Interviewer: What surface of the target does this binder cover?

Designer: A patch of strands and nearby loops, bearing aromatic, aliphatic and basic side chains, on the ribonuclease P/MRP subunit POP5 from Hypocreales. Every structure and outcome here is predicted, with no binding measurements behind it.

Interviewer: The target sequence is: MVRIKERYLLVNIVYPPEATSRASSKVPDLVVHRQPTIERLTPQALLKAIRTEAALLFGDYGAGALEGHLTVKYLSLATSTFILRCSRAHYQILWASLTFMDRVPVKDGRPCIFRVVRRSLI

The starting antibody Fv is: VH: EVQLVESGGGLVQPGGSLRLSCAASGFTDIPLSESWVRQAPGKGPEWVANIIVEINAPHYVDSVKGRFTISRDNAKNSLYLQMNSLRAEDTAVYYCARLDEEEEALEYWGQGTLVTVSS VL: DIQMTQSPSSLSASVGDRVTVTCRASEFIGKNLNWYQQKPGKAPKVLIYAATSLKSGVPSRFSGSGSGTDFTLTISSLQPEDFATYYCQQFSLTSSTFGQGTKLEIK

Modelled complex:
Amino acid sequence: MVRIKERYLLVNIVYPPEATSRASSKVPDLVVHRQPTIERLTPQALLKAIRTEAALLFGDYGAGALEGHLTVKYLSLATSTFILRCSRAHYQILWASLTFMDRVPVKDGRPCIFRVVRRSLI
Amino acid sequence: EVQLVESGGGLVQPGGSLRLSCAASGFTDIPLSESWVRQAPGKGPEWVANIIVEINAPHYVDSVKGRFTISRDNAKNSLYLQMNSLRAEDTAVYYCARLDEEEEALEYWGQGTLVTVSS
Amino acid sequence: DIQMTQSPSSLSASVGDRVTVTCRASEFIGKNLNWYQQKPGKAPKVLIYAATSLKSGVPSRFSGSGSGTDFTLTISSLQPEDFATYYCQQFSLTSSTFGQGTKLEIK
Repeated sequence: MVRIKERYLLVNIVYPPEATSRASSKVPDLVVHRQPTIERLTPQALLKAIRTEAALLFGDYGAGALEGHLTVKYLSLATSTFILRCSRAHYQILWASLTFMDRVPVKDGRPCIFRVVRRSLI
Repeated sequence: EVQLVESGGGLVQPGGSLRLSCAASGFTDIPLSESWVRQAPGKGPEWVANIIVEINAPHYVDSVKGRFTISRDNAKNSLYLQMNSLRAEDTAVYYCARLDEEEEALEYWGQGTLVTVSS
Repeated sequence: DIQMTQSPSSLSASVGDRVTVTCRASEFIGKNLNWYQQKPGKAPKVLIYAATSLKSGVPSRFSGSGSGTDFTLTISSLQPEDFATYYCQQFSLTSSTFGQGTKLEIK
């Protein structure tokens, strides 16, 4: 029996720069892209949104693939960073779902992108 | 083949400072997390601090917050613990340990370095 | 803080005996629990991870069970080399807590 291998994904929430007058701000572009997330984001909301996106992209297969094997191991609202763990077999579904998500998954969430920074080995 | 080696322990008076180092060798990857764990004489291990390496995110047990600082030099593959305002209850063997990502357990440990805080 | 309470604090048993050690978490931790063996003068060594998974190279007489708050380490047939102290550990990426330990003495 081969043991199920799991993978960590380290993810940054990156906000686009403000489109206009904020250019007079003294904040560097890199700092602007790493602003903290909305304080209402919870691990449960994050998982729900990811599974919803997986279902939109891959139907029942995508929703089922992330059921029971996706966990939030770390969530820092101050640094807009979270770490997920999922089965190795489904990390590509997870990555695709994150790629297509375009806002913080809360009511009135800010537009953003979800950038995967680190994958565990395998 | 893989190895963690702690150094920097010693005898220090209360209120003093020490800096512990942990050199890693034989590992091919940057770890997800590394930790300091201490063990007072006759007691069980106590987790002290960790760092999530790629985001430089430290965490501490409450008893050392504000006094201890964990850091890592990724180029040197070395972990540090700066210990300030030392107290007698900080007396312990200090281990560095590396997380095995598959197990989510502290798989790799050094030999430990003794810190004694006494008048 | 999550507290981890082990029992018994010590026990004596004979070679060949079946031994159980328990660990209780102060709140739900799922399967985020590891078991370690420590011999005098050595760092702890992983035996069981994820509450029930046997570490490669650890003898099959060791087993772990439980989920949630109550966990058990079992040695099915005690061997002389099993004289040690056993610790449970709750693990997360932001904190960790070890139990106080169970010292196993061989009669």

Numbering runs sequentially along each chain, and residues with no chain label are the target's. The first step is heavy-chain I30→V in CDR-H1, where the backbone hydrogen-bonds to R118. Keep or toss?

Designer: Either; predicted binding is unaffected. Valine lies against S120 and I122 instead, perhaps an even trade. The starting design remains the incumbent.

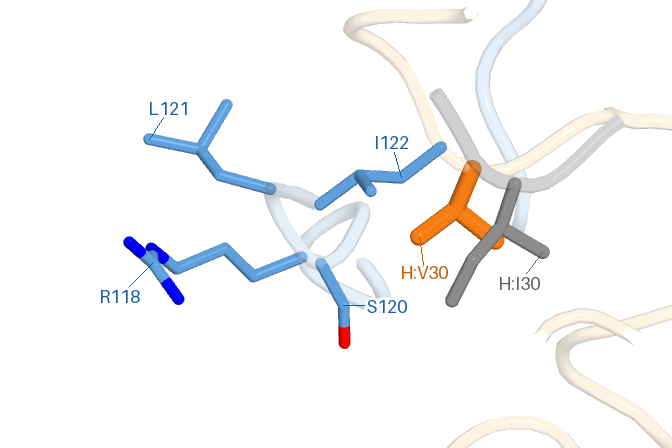
Heavy-chain I30→V near target R118, S120 and I122, with the old side chain gray, the new one orange and target residues blue. Only one of the repeated predictions is pictured each time, with dashes for its possible hydrogen bonds; the text counts only contacts that most of the models share.

Interviewer: Heavy-chain I55, in CDR-H2, rests on Y74 and T81. What's the binding outcome of I55→W?

Designer: A large predicted reduction. The model cannot place this variant reliably; the indole may be too bulky here.

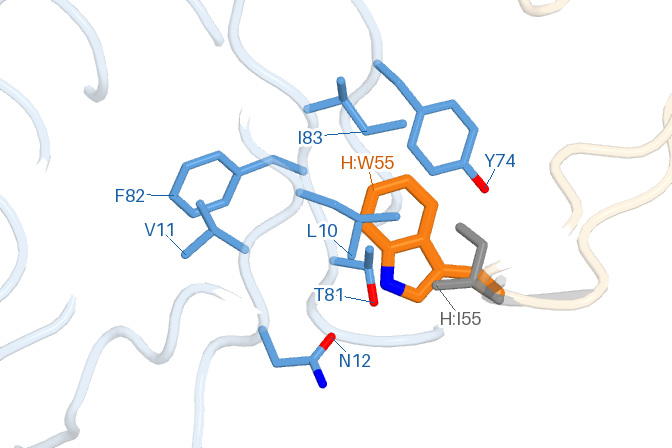
Heavy-chain I55→W, overlaid on the earlier pose, near target L10, Y74 and T81.

Interviewer: Light-chain Y49, a framework residue, grazes R3. Is Y49→W worth synthesizing for tighter binding?

Designer: Probably not; modelled binding looks unchanged. Tryptophan finds no consistent partner, suggesting a peripheral position.

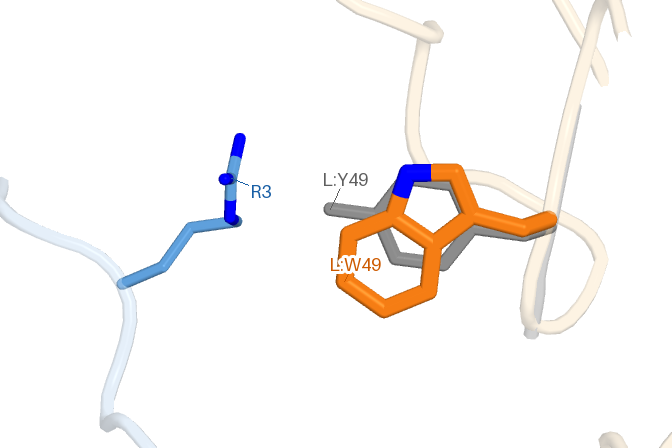
Light-chain Y49→W near target R3.

Interviewer: Heavy-chain L32, in CDR-H1, sits against Y8. Does L32→K make a better binder than the incumbent?

Designer: No, a far poorer one by prediction, with no dependable pose. Lysine probably replaces a hydrophobic contact with positive charge on an already basic surface.

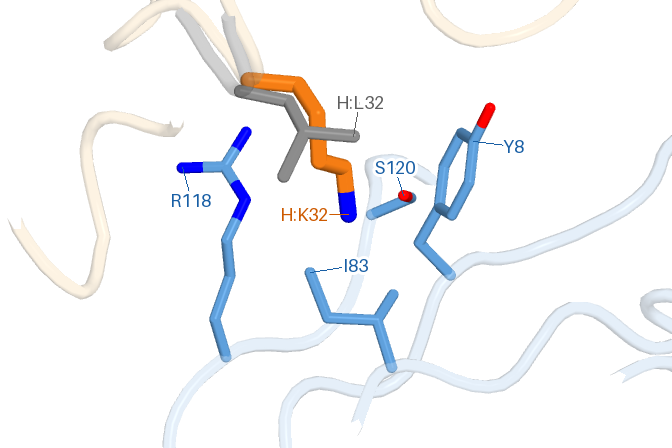
Heavy-chain L32→K, overlaid on the earlier pose, near target Y8 and R118.

Interviewer: Light-chain T94, in CDR-L3, touches Y74. T94→I: keep or toss?

Designer: Either; computed binding holds level. Isoleucine also meets Y74, so the hydroxyl seems dispensable, though heavy-chain D29 slips off L121. The incumbent stays.

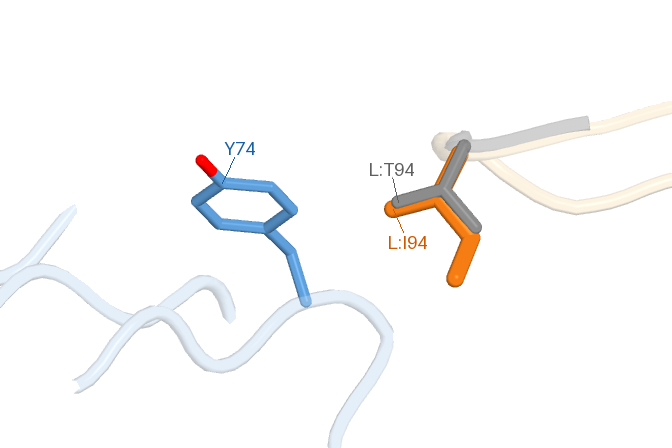
Light-chain T94→I beside target Y74.

Interviewer: Back to heavy-chain I55, on Y74 and T81. What comes of I55→V?

Designer: No meaningful shift is predicted. Valine touches L10 and T81, and heavy-chain E102 gains a salt bridge to K5. A compact branched side chain apparently suffices, but isoleucine remains.

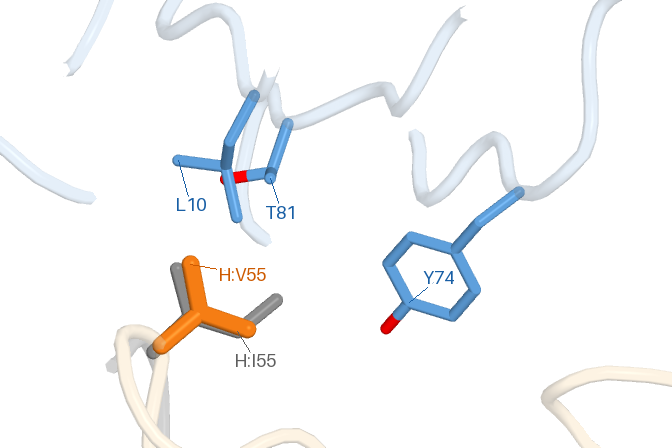
Heavy-chain I55→V among target L10, Y74 and T81.

Interviewer: Heavy-chain E54, in CDR-H2, lies along R118 and forms a salt bridge with it. Is E54→W worth making?

Designer: Yes, likely worth it: predicted binding improves, making this the incumbent. Tryptophan spans Y8, L10, R118, R119 and S120, while heavy-chain D29 picks up a salt bridge to R118. Heavy-chain I52 leaves I83 and heavy-chain I55 leaves T81, but the broad ring, suited to both hydrophobic and arginine side chains, probably more than compensates.

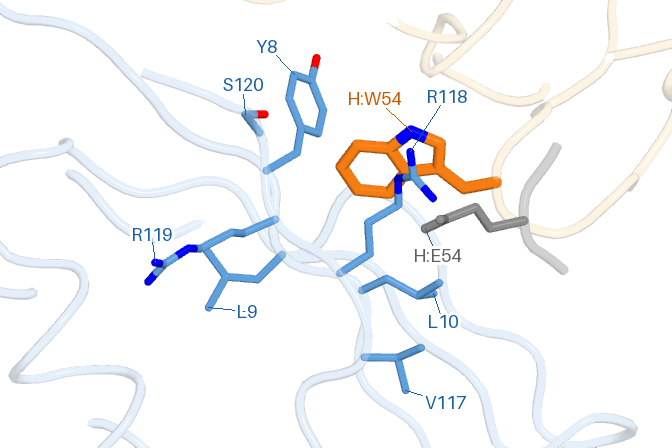
Heavy-chain E54→W among target Y8, L10, R118, R119 and S120.

Interviewer: Heavy-chain E103, in CDR-H3, only brushes R85. Does E103→R beat the incumbent?

Designer: No, it's predicted to be much poorer, and its placement is uncertain. Even with little direct contact, reversing the charge near R85 could bring repulsion.

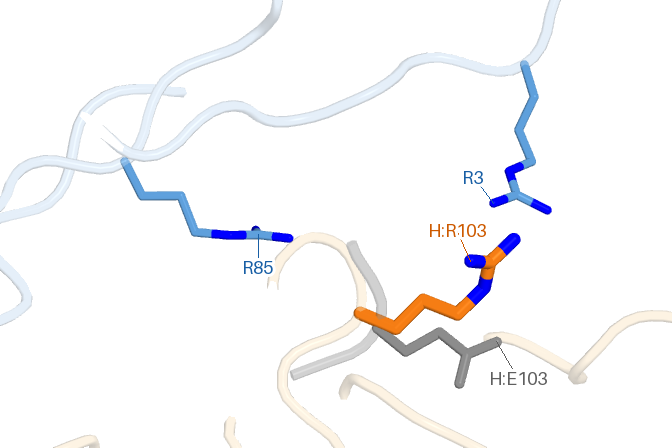
Heavy-chain E103→R, overlaid on the earlier pose, near target R3 and R85.

Interviewer: Light-chain L93, in CDR-L3, nestles against K73 and I83. Keep or toss L93→Y?

Designer: Toss; modelled binding worsens. Tyrosine touches K73 and hydrogen-bonds to Y8, but loses I83. Heavy-chain E101 gains a backbone bond to Y8 while losing S120, and heavy-chain D29 releases R118 and L121. The larger ring may shift the whole fit.

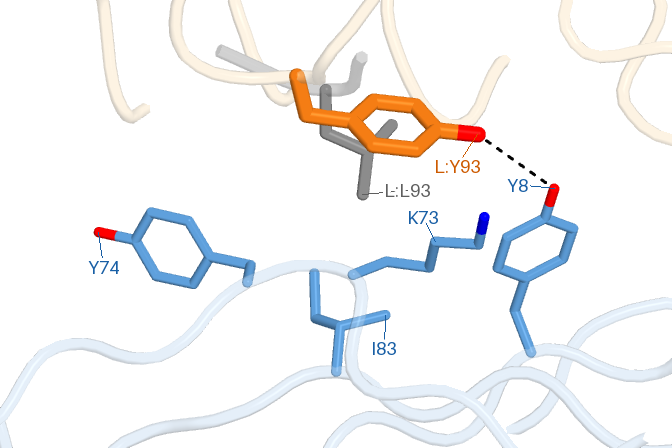
Light-chain L93→Y among target Y8, K73 and I83.

Interviewer: Heavy-chain I52, in CDR-H2, leans on Y74. What's the outcome of I52→G?

Designer: A steep drop in predicted binding. Glycine makes no lasting contact, heavy-chain I55 loses L10, and heavy-chain D29 loses its bridge to R118. Removing the side chain probably leaves a gap beside Y74.

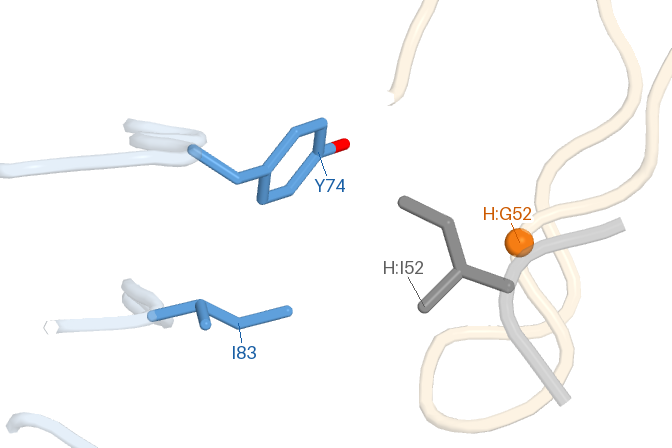
Heavy-chain I52→G near target Y74 and I83.

Interviewer: Heavy-chain E102, in CDR-H3, now has a salt bridge to K5 and a backbone hydrogen bond to R85. Is E102→T worth synthesizing?

Designer: No, it's expected to bind far worse, and no convincing pose emerges. Lost negative charge may be responsible, or the branched threonine may distort the loop.

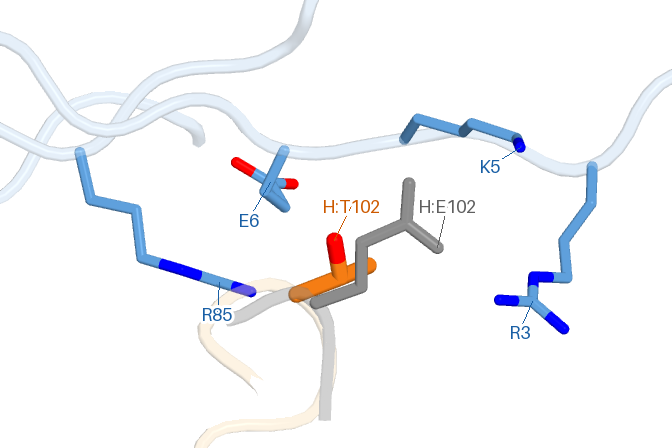
Heavy-chain E102→T, overlaid on the earlier pose, near target R3, K5 and R85.

Interviewer: Heavy-chain E104, also in CDR-H3, hydrogen-bonds to Y8, lies against Y8 and R85, and forms salt bridges with K73 and R85. Is E104→D a better binder?

Designer: Yes, by prediction, and it becomes the incumbent. Aspartate retains all those contacts. Light-chain N32 gains a hydrogen bond to K73 and light-chain L93 reaches Y8, although heavy-chain D29 loses its bridge to R118. The shorter acid may let the light chain settle closer.

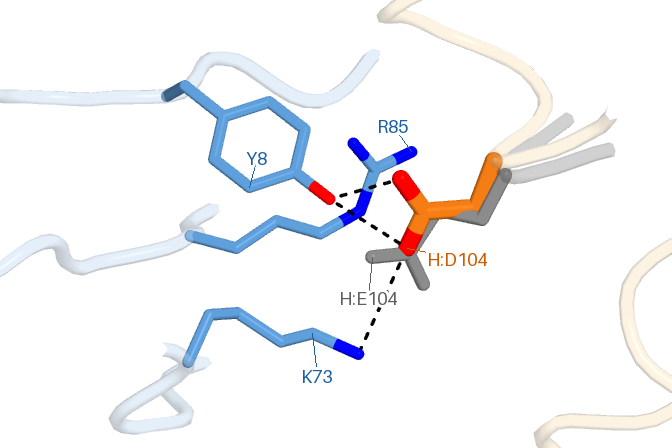
Heavy-chain E104→D among target Y8, K73 and R85.

Interviewer: Heavy-chain I52 still rests on Y74. I52→S: keep or toss?

Designer: Toss; computed binding worsens sharply. Serine has no stable hold on the target, and heavy-chain I55 trades L10 for I83. Together with glycine, that suggests a need for hydrophobic bulk.

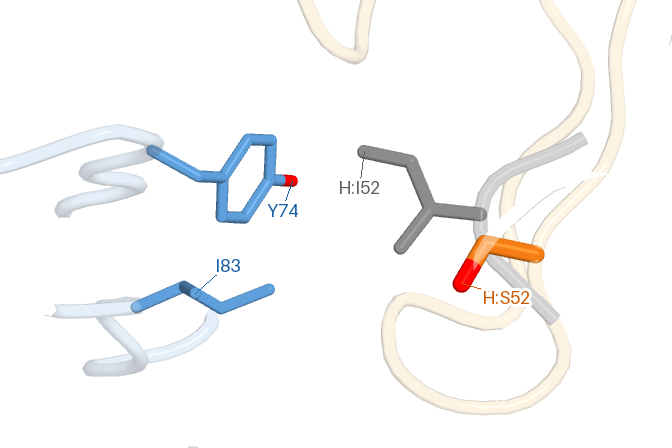
Heavy-chain I52→S near target Y74 and I83.

Interviewer: Heavy-chain W54 covers Y8, L10 and R118 through S120. What does W54→D do?

Designer: It reduces predicted binding. Aspartate contacts only R118, through a salt bridge and packing. Heavy-chain I52 and I55 regain I83 and T81, yet coverage seems to matter more here than pairing charges.

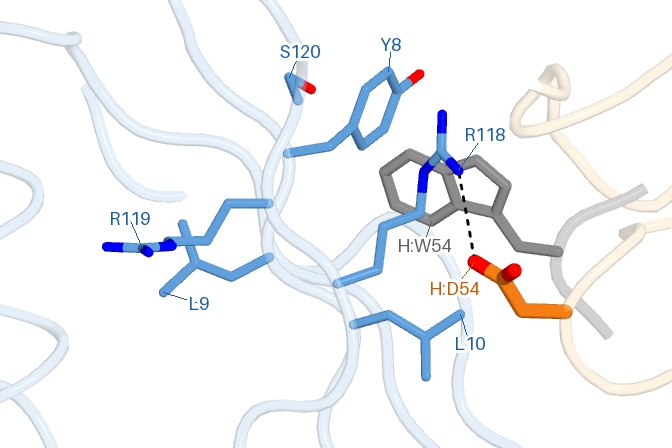
Heavy-chain W54→D among target Y8, L10, R118, R119 and S120.

Interviewer: Heavy-chain I55 currently touches L10 and Y74. Is I55→Y worth making?

Designer: No, it's predicted to bind much worse. Tyrosine keeps both contacts, adds T81 and hydrogen-bonds to Y74, so the contacts don't explain the loss. Given tryptophan's result, large rings may fit awkwardly.

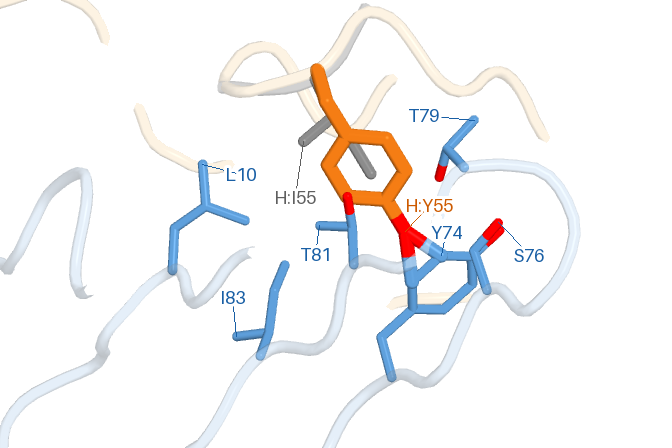
Heavy-chain I55→Y among target L10, Y74 and T81.

Interviewer: Light-chain N32, in CDR-L1, hydrogen-bonds to K73. Does N32→D outdo the incumbent?

Designer: No, they're predicted to be on par, so asparagine stays. Aspartate forms a salt bridge with K73, perhaps adding little because heavy-chain D104 already pairs with that lysine.

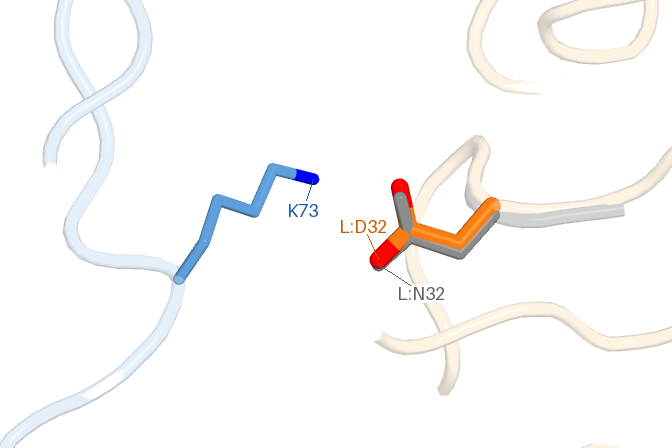
Light-chain N32→D beside target K73.

Interviewer: Which design comes out best overall?

Designer: The one carrying heavy-chain E54→W/E104→D. Its predicted binding is far better than the start's, and its interface is modelled with confidence.

Its sequence is: VH: EVQLVESGGGLVQPGGSLRLSCAASGFTDIPLSESWVRQAPGKGPEWVANIIVWINAPHYVDSVKGRFTISRDNAKNSLYLQMNSLRAEDTAVYYCARLDEEEDALEYWGQGTLVTVSS VL: DIQMTQSPSSLSASVGDRVTVTCRASEFIGKNLNWYQQKPGKAPKVLIYAATSLKSGVPSRFSGSGSGTDFTLTISSLQPEDFATYYCQQFSLTSSTFGQGTKLEIK

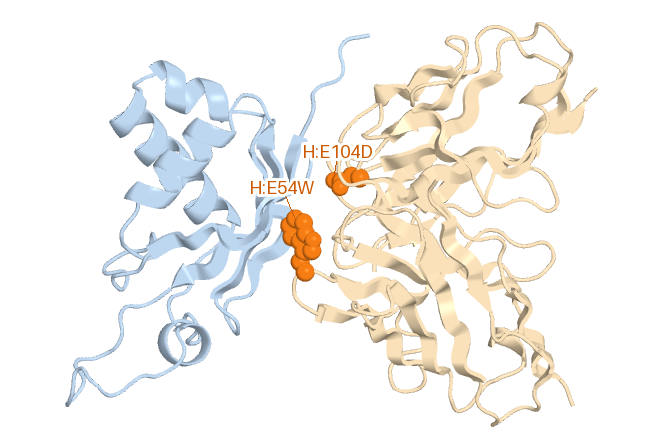
The whole final complex, with the target pale blue, the binder pale orange and the side chains that differ from the start as orange spheres.

Interviewer: So what does this target want from a binder?

Designer: The predictions favor hydrophobic coverage alongside an acidic CDR-H3. On the heavy chain, that means tryptophan at 54 across Y8, L10 and R118 through S120, leucine at 32 on Y8, isoleucine at 52 on Y74, and isoleucine or valine at 55. Heavy-chain D104 pairs with K73 and R85, while the backbones of heavy-chain E101 and E102 hold R85. Light-chain L93 covers Y8, K73 and I83.

They disfavor positive charge at heavy-chain 32 or 103, threonine at heavy-chain 102, tiny side chains at heavy-chain 52, and aromatic rings at heavy-chain 55 or light-chain 93. An added hydrogen bond or salt bridge alone is no assurance of better predicted binding.